Client: The target is a PASTA domain-containing protein from Streptomycetaceae: MAVLPAQMSNSGGRWHLYVPLLNVPVSLWPAHEWPPAAPVPTLAERERVLDALGYSIPAQDEWSWTEDSDIPGNPATRVRLIATVTVRPVAGGTR

The starting antibody Fv, with VH and VL each numbered sequentially, is: VH: QVQLVQSGAEVKKPGASVKVSCKASGYNIADYPMNWMRQAPGQGLEWMGWISPILDGATYADKFQGRVTFTLDTSISTAYMELSRLRSDDTAVYYCARASDDEDALSQGLGIWGQGTLVTVSS VL: DVVMTQSPLSLPVTLGQPASISCRSSQSLLNFIGNTDLHWYLQKPGQSPQLLIYLASNRASGVPDRFSGSGSGTDFTLKISRVEAEDVGVYYCMQSRGVRPTFGQGTKLEIK

Modelled complex:
């Protein structure tokens, strides 16, 4: 089982947590969306969501934050914060 | 290089089934979802669904749920669409298509299309 | 499902003149990684559709630069700066934001 990145970011005023899959349409990625204006999800909330999606965070790994421009290549646009963690499929999961 | 070649035209009676093949070359069919569309004479494009080997499953448009089945045979690089209980309004050209190879693997634009297969349903 | 509405449905244009086609979606096409899941196709007479524009504004390989796409959210436009005879056909927008992609009704471009 290969490890995958999971990401969390705010788009359209909502926090999204997702597991990018190469060559798969974004609409089919394992994902979760929090309500508008919700605060940054807690670590426990993120882990519960990942478990429901069929993934776990390896022991010792931690979320890391990066920032980017909202429009790639245009530094005058808003900063977009992205959290990333390594995940792996849960043994016996079917998602 | 990347090419999708579909099976030939079919004439069917109402109530029958049709199975259209889509043979891929120039890539591994397991690496991209295969989309199916149809277009009735003089009408617009209609998405029927896709099969995703990566997700080990198919998704069907509501209109076709229960009548259409997508399958893959990776050993011969071929996708199939089978439509059952045919009616005259199923007369259409059926297309298979795949996402283009662009710099952004996140693109869902369908850049690679088969040539189309005319299925005529008449009594 | 997301409903895609194109206008106009019929577009007669004089050769050499600009053309503009509108596409509106029933919900935002901004996906959760910040891309806009809207694509444009041309179906020339007797041919399979061909991709023109992906992710609202990117030209597909081999597409002339007289074609451009713009818009965000729910309102999108395809522009042809100077229409040529080879541009005749039916133009479709398509959304891929939902789990079930859907097409607009099509816009038939003709030379008058």

Consultant: Every structure and every effect on binding discussed here is predicted by computation, not measured.

Client: What does VL L30T+F32E+G98D do?

Consultant: It ranks lower, so the start remains the incumbent. VL Phe32 originally lies against target His16, Tyr18, Val26, Trp29 and Ala31, the VL Gly98 backbone hydrogen-bonds to target Ser27, and VL Leu30 is peripheral. The mutant cannot be placed reliably. A charge on that largely hydrophobic patch may be costly, but no single change can be blamed.

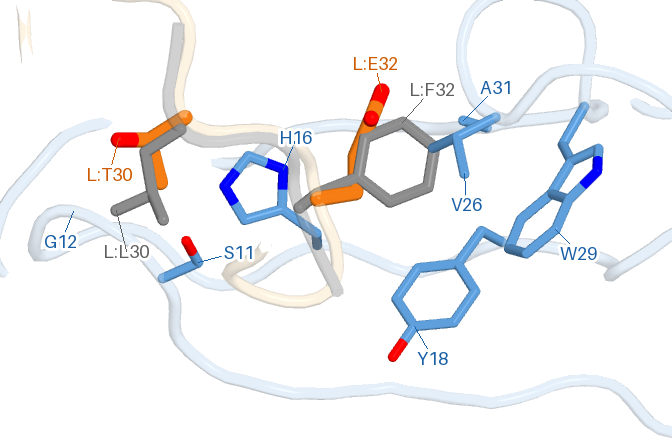
VL F32E and L30T, old side chains gray and new ones orange, with target Ser11, Gly12, His16, Tyr18, Val26 and Trp29 in blue. Dashes in these pictures mark polar contacts in a single prediction; a bond that most other predictions lack is treated as absent in the text.

Client: And VH P33E+I54K with VL I33D?

Consultant: Predicted affinity decreases sharply. VH Ile54 normally meets target Val24, VL Ile33 meets target Tyr18, Val26 and Trp29, and VH Pro33 only grazes the surface. No dependable pose emerges, though three charges facing mostly nonpolar surface would plausibly shed water without compensation.

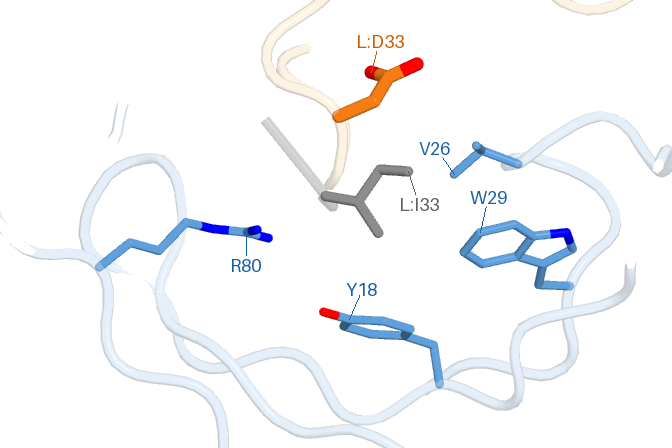
VL I33D with target Tyr18, Val26, Trp29 and Arg80.

Client: How does VH L106M fare?

Consultant: It ranks level with the incumbent and is not kept. Methionine rests on target Trp29 as leucine does, one flexible hydrophobic group replacing another.

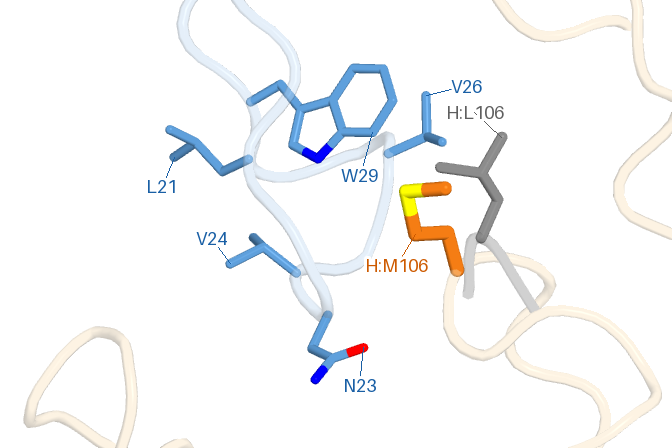
VH L106M with target Leu21, Val26 and Trp29.

Client: What about VH L106Y?

Consultant: Predicted affinity is essentially unchanged, so leucine stays. Tyrosine also contacts target Trp29, and the VL Phe32 backbone gains a hydrogen bond to target Ser9, without evident benefit.

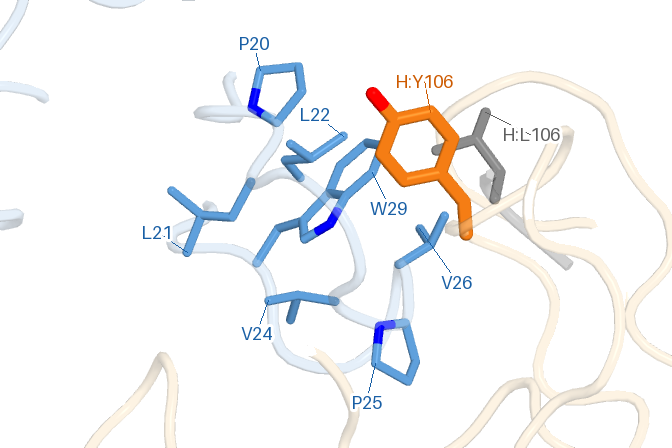
VH L106Y with target Pro20, Leu21, Val26 and Trp29.

Client: What happens with VH A105G and VL S96N?

Consultant: The modelled interface improves, and this becomes the incumbent. VH Ala105 hardly reaches target Leu22 and Asn23, whereas glycine forms a backbone-to-backbone hydrogen bond with Asn23. Losing the methyl may let the loop approach more closely. VL Asn96, like the serine, only brushes target Ser27, but its contribution cannot be separated out. Elsewhere, the VL Phe32 backbone bonds to target Ser9, and VH Gln108 leaves target Pro25.

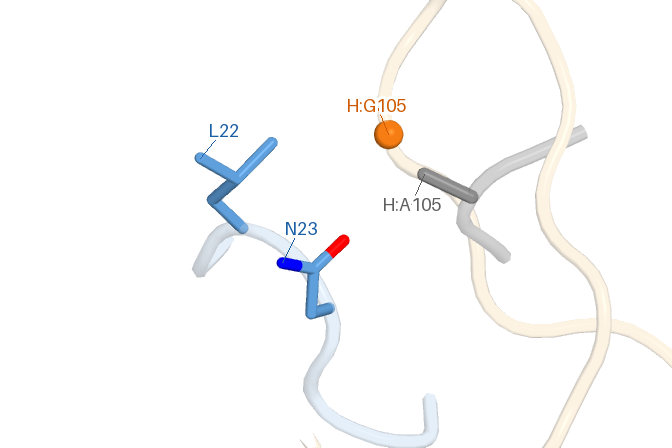
VH A105G with target Leu22 and Asn23.

Client: And VH Y32Q+L106D?

Consultant: It ties with the incumbent, which stays. VH Gln32 keeps tyrosine's contact with target Asn23, while VH Asp106 gives up target Trp29. Two backbone bonds to target Asn23 disappear, but new contacts, including VH Pro33 on target Val24 and VH Ala99 on Asn23, may compensate.

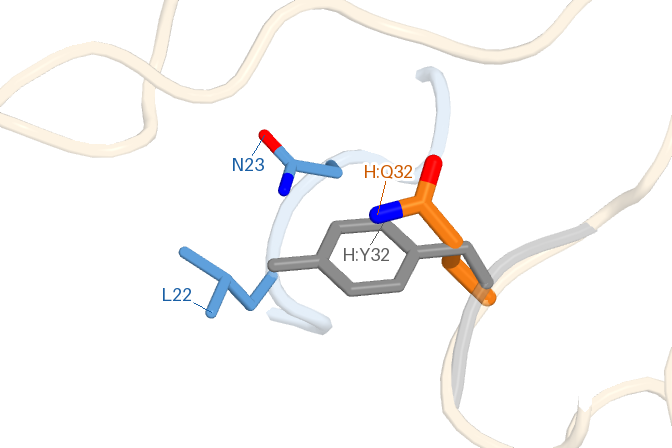
VH Y32Q with target Leu22 and Asn23, the old binder superimposed on the new pose.

Client: What does VH P33M give?

Consultant: Predicted affinity increases, and the change carries forward. Proline only skims target Asn23 and Pro25, while methionine nestles against target Val24, Pro25 and Leu28. Its longer nonpolar side chain probably fills space that proline leaves open. VH Gln108 also gains packing, although some contacts go, including the VH Gly105 bond to target Asn23.

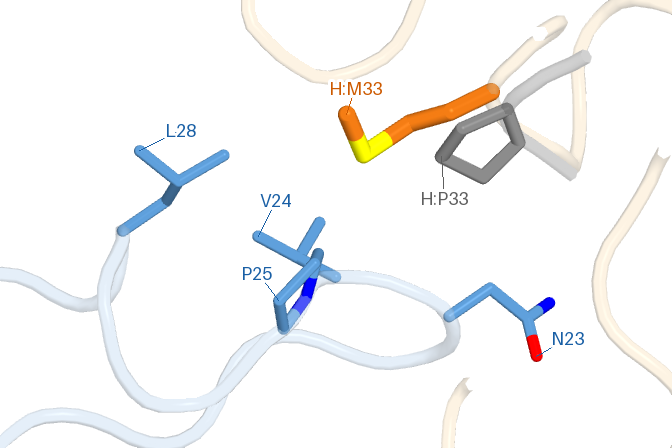
VH P33M with target Asn23, Val24, Pro25 and Leu28.

Client: How about VH D31Q with VL G34N+G98K?

Consultant: This mutant is superior by the score and becomes the incumbent. VL Asn34 hydrogen-bonds to target Ser11, which glycine scarcely reaches. VH Gln31 and VL Lys98 keep their predecessors' backbone bonds to target Asn23 and Ser27, respectively. The new polar contact is a plausible cause, though the three changes arrive together.

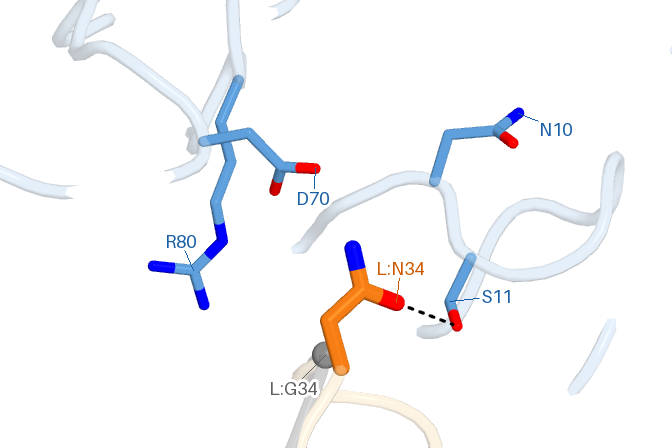
VL G34N with target Asn10, Ser11, Asp70 and Arg80.

Client: And VL I33W?

Consultant: The modelled interface deteriorates, so isoleucine stays. Tryptophan retains target Tyr18 and Trp29 and reaches Pro20, but loses Val26 and the backbone bond to target Arg80. The bulky ring probably cannot sit where the smaller, branched side chain fits.

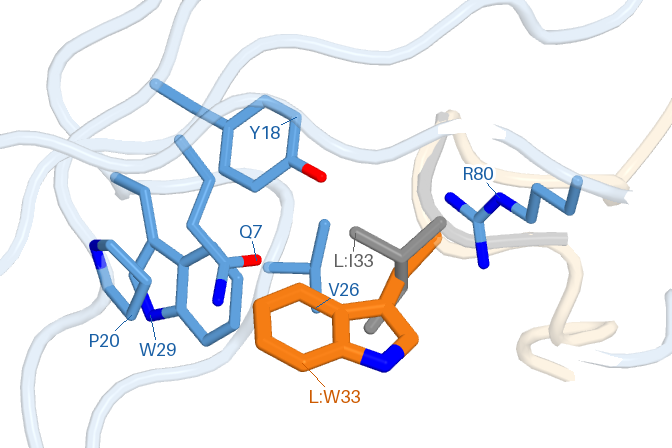
VL I33W with target Tyr18, Pro20, Val26, Trp29 and Arg80.

Client: What about VH Y32G+L55Q with VL N96G?

Consultant: It is inferior by the score and is dropped. VH Gly32 loses most of the contact with target Asn23, and VL Gly96 loses the backbone bond to target Ser27 that asparagine makes in the incumbent. VH Gln55 still meets target Val24 and Leu28, but is more polar than leucine. Other VH contacts with target Asn23 vanish too, so the cost may be shared.

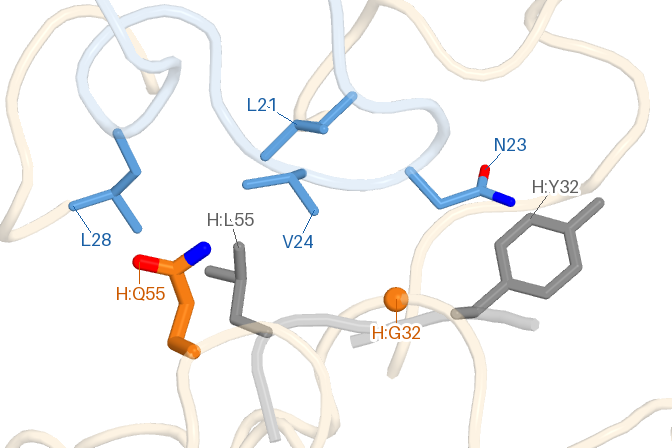
VH L55Q and Y32G with target Leu21, Asn23, Val24 and Leu28.

Client: What does the reversal VH M33P do?

Consultant: Predicted affinity decreases, and methionine is retained. Proline gives up the close fit against target Val24, Pro25 and Leu28, and a new contact between VH Ser107 and target Pro25 apparently cannot replace it. The comparison thus favors methionine in both directions.

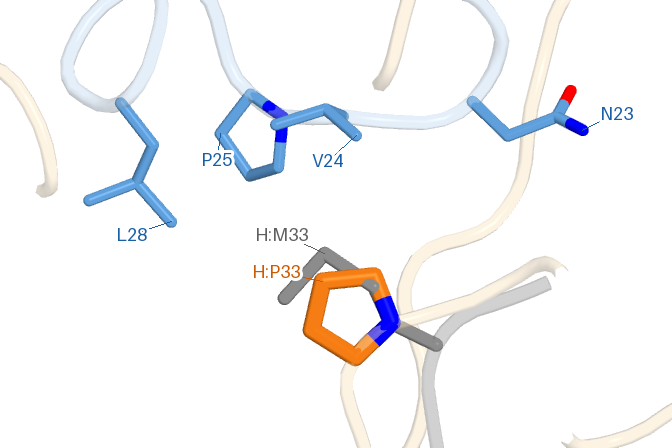
VH M33P with target Asn23, Val24, Pro25 and Leu28.

Client: And VH Y32G+M33V?

Consultant: The ranking hardly moves, and the incumbent stands. VH Val33 reaches only target Val24, and VH Gly32 makes just glancing contact. New hydrogen bonds, from VH Asp101 to target Asn23 and from the VL Phe32 backbone to target Ser11, may offset the lost packing.

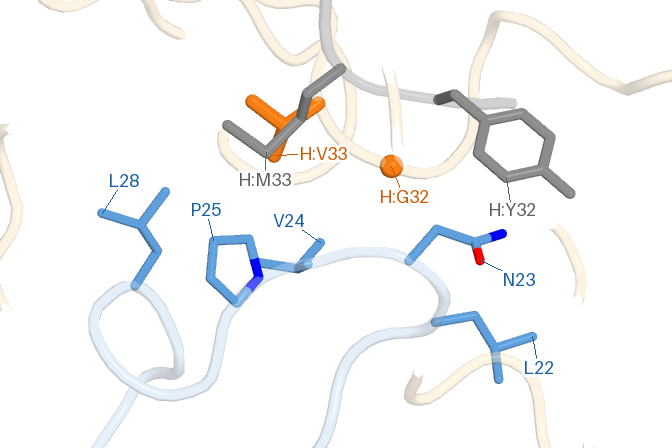
VH M33V and Y32G with target Asn23, Val24, Pro25 and Leu28.

Client: How does VL F32N compare?

Consultant: It is equivalent by the score, so phenylalanine stays. Asparagine loses target Trp29 and Ala31 but keeps His16, Tyr18 and Val26, adding a hydrogen bond to His16. VH Gln108 also loses its packing. A neutral polar group seems able to trade some buried surface for a bond here.

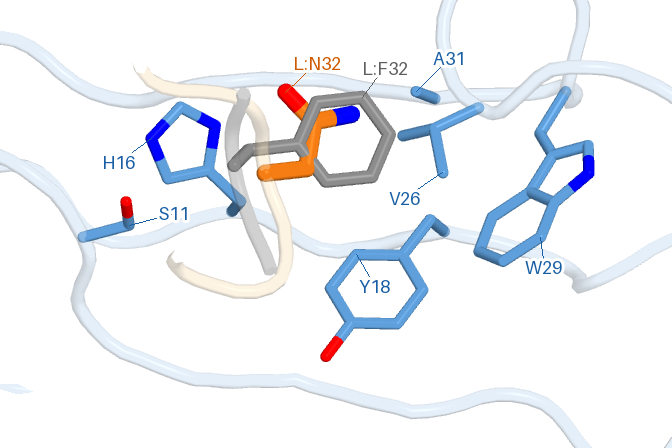
VL F32N with target His16, Tyr18, Val26, Trp29 and Ala31.

Client: What about VH Y32F?

Consultant: Predicted affinity holds steady, and the change is not adopted. Either ring lies against target Asn23, suggesting that the hydroxyl matters little. The VL Lys98 backbone bond to target Ser27 disappears without apparent cost.

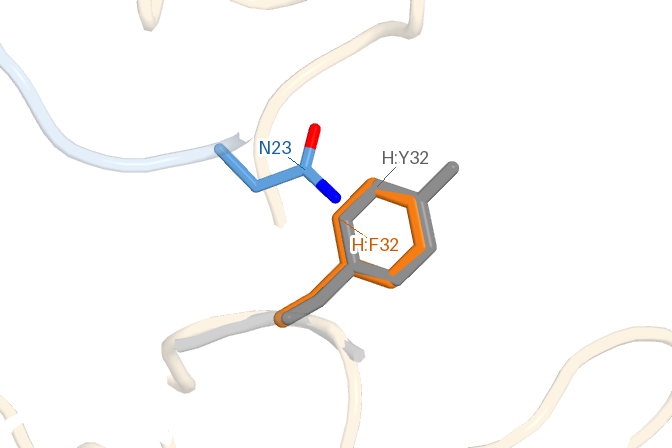
VH Y32F with target Asn23.

Client: And the reversal VH Q31D?

Consultant: It ranks about the same, and glutamine stays. Both residues bond to target Asn23 through the backbone, which may explain the indifference. The earlier gain involving VH D31Q therefore probably comes from VL G34N, G98K or both.

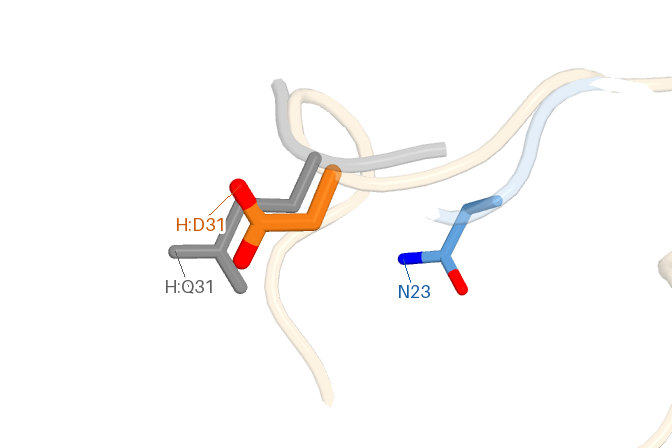
VH Q31D with target Asn23.

Client: What does VL R97A do?

Consultant: The modelled interface neither improves nor deteriorates appreciably, so the incumbent remains. Both residues sit at the fringe of target Ser27. Backbone bonds from VL Ile33 to target Arg80 and from VL Asn96 to target Ser27 are lost, suggesting that neither is essential.

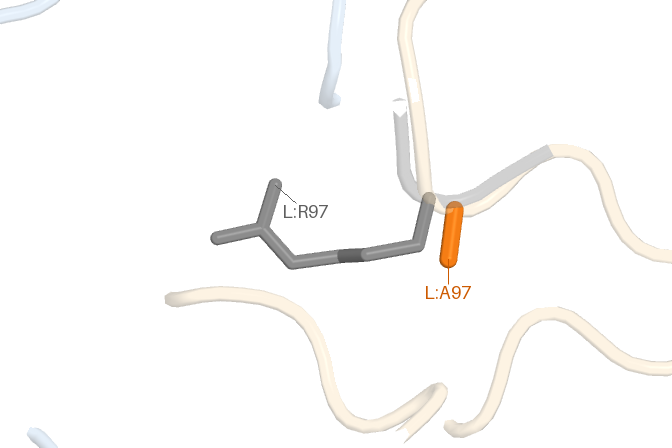
VL R97A, with no target residue near enough to draw.

Client: And VH D101S?

Consultant: This mutant ranks higher and becomes the incumbent. Aspartate has no stable target contact in the preceding design, whereas serine hydrogen-bonds to target Asn23. VH Gly105 regains its backbone bond there, and VH Ser107 settles against target Asn23 and Val24, while VH Ile54, Leu55 and Gln108 lose some packing. A small neutral residue may help this loop seat itself.

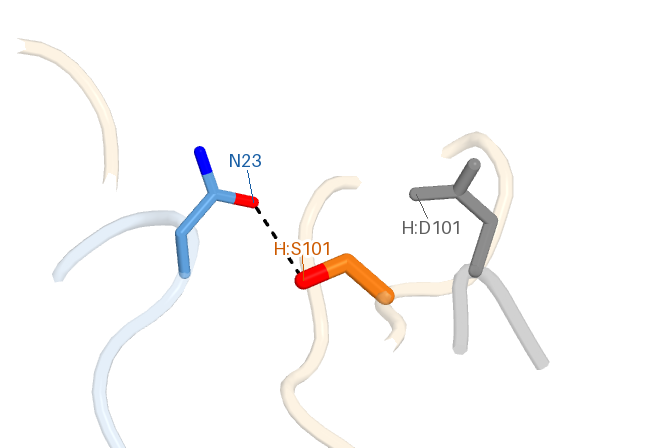
VH D101S with target Asn23.

Client: Which design is best overall?

Consultant: The one carrying VH D31Q+P33M+D101S+A105G and VL G34N+S96N+G98K. It ranks far higher than the start, and its interface is predicted with confidence. Its sequence is: VH: QVQLVQSGAEVKKPGASVKVSCKASGYNIAQYMMNWMRQAPGQGLEWMGWISPILDGATYADKFQGRVTFTLDTSISTAYMELSRLRSDDTAVYYCARASSDEDGLSQGLGIWGQGTLVTVSS VL: DVVMTQSPLSLPVTLGQPASISCRSSQSLLNFINNTDLHWYLQKPGQSPQLLIYLASNRASGVPDRFSGSGSGTDFTLKISRVEAEDVGVYYCMQNRKVRPTFGQGTKLEIK

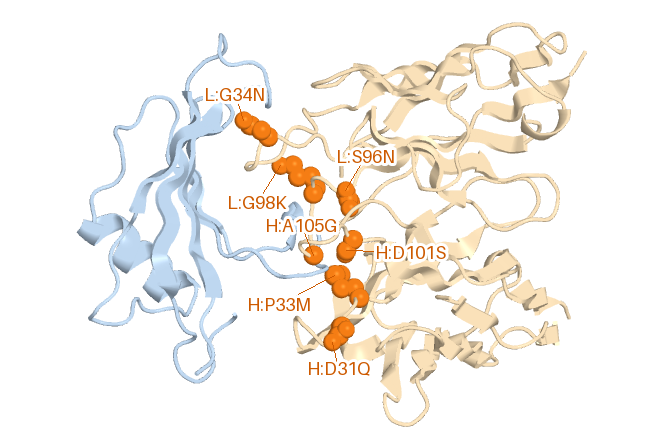
The whole final complex, target pale blue and binder pale orange, with side chains that differ from the start as orange spheres.

Client: What does this target want from a binder?

Consultant: The predictions favor covering two largely hydrophobic patches. Target Val24, Pro25 and Leu28 suit a long nonpolar side chain, VH Met33, supported by VH Trp50, Ile54 and Leu55 and VL Val99. Target Tyr18, Val26 and Trp29 suit the branched VL Ile33 beside VL Phe32, where asparagine is also tolerated.

Around these patches, they favor neutral hydrogen-bonding partners: small VH Ser101 and Gly105 at target Asn23, and probably VL Asn34 at target Ser11 and Asp70. Of the gains, only VH Met33 and Ser101 are isolated by single changes. VH positions 31, 32 and 106 and VL position 97 allow some latitude.

They disfavor proline at VH 33, tryptophan at VL 33, and the combination that removes the VH 32 and VL 96 side chains while making VH 55 polar. Above all, they argue against sets of changes that put charges against the hydrophobic patches.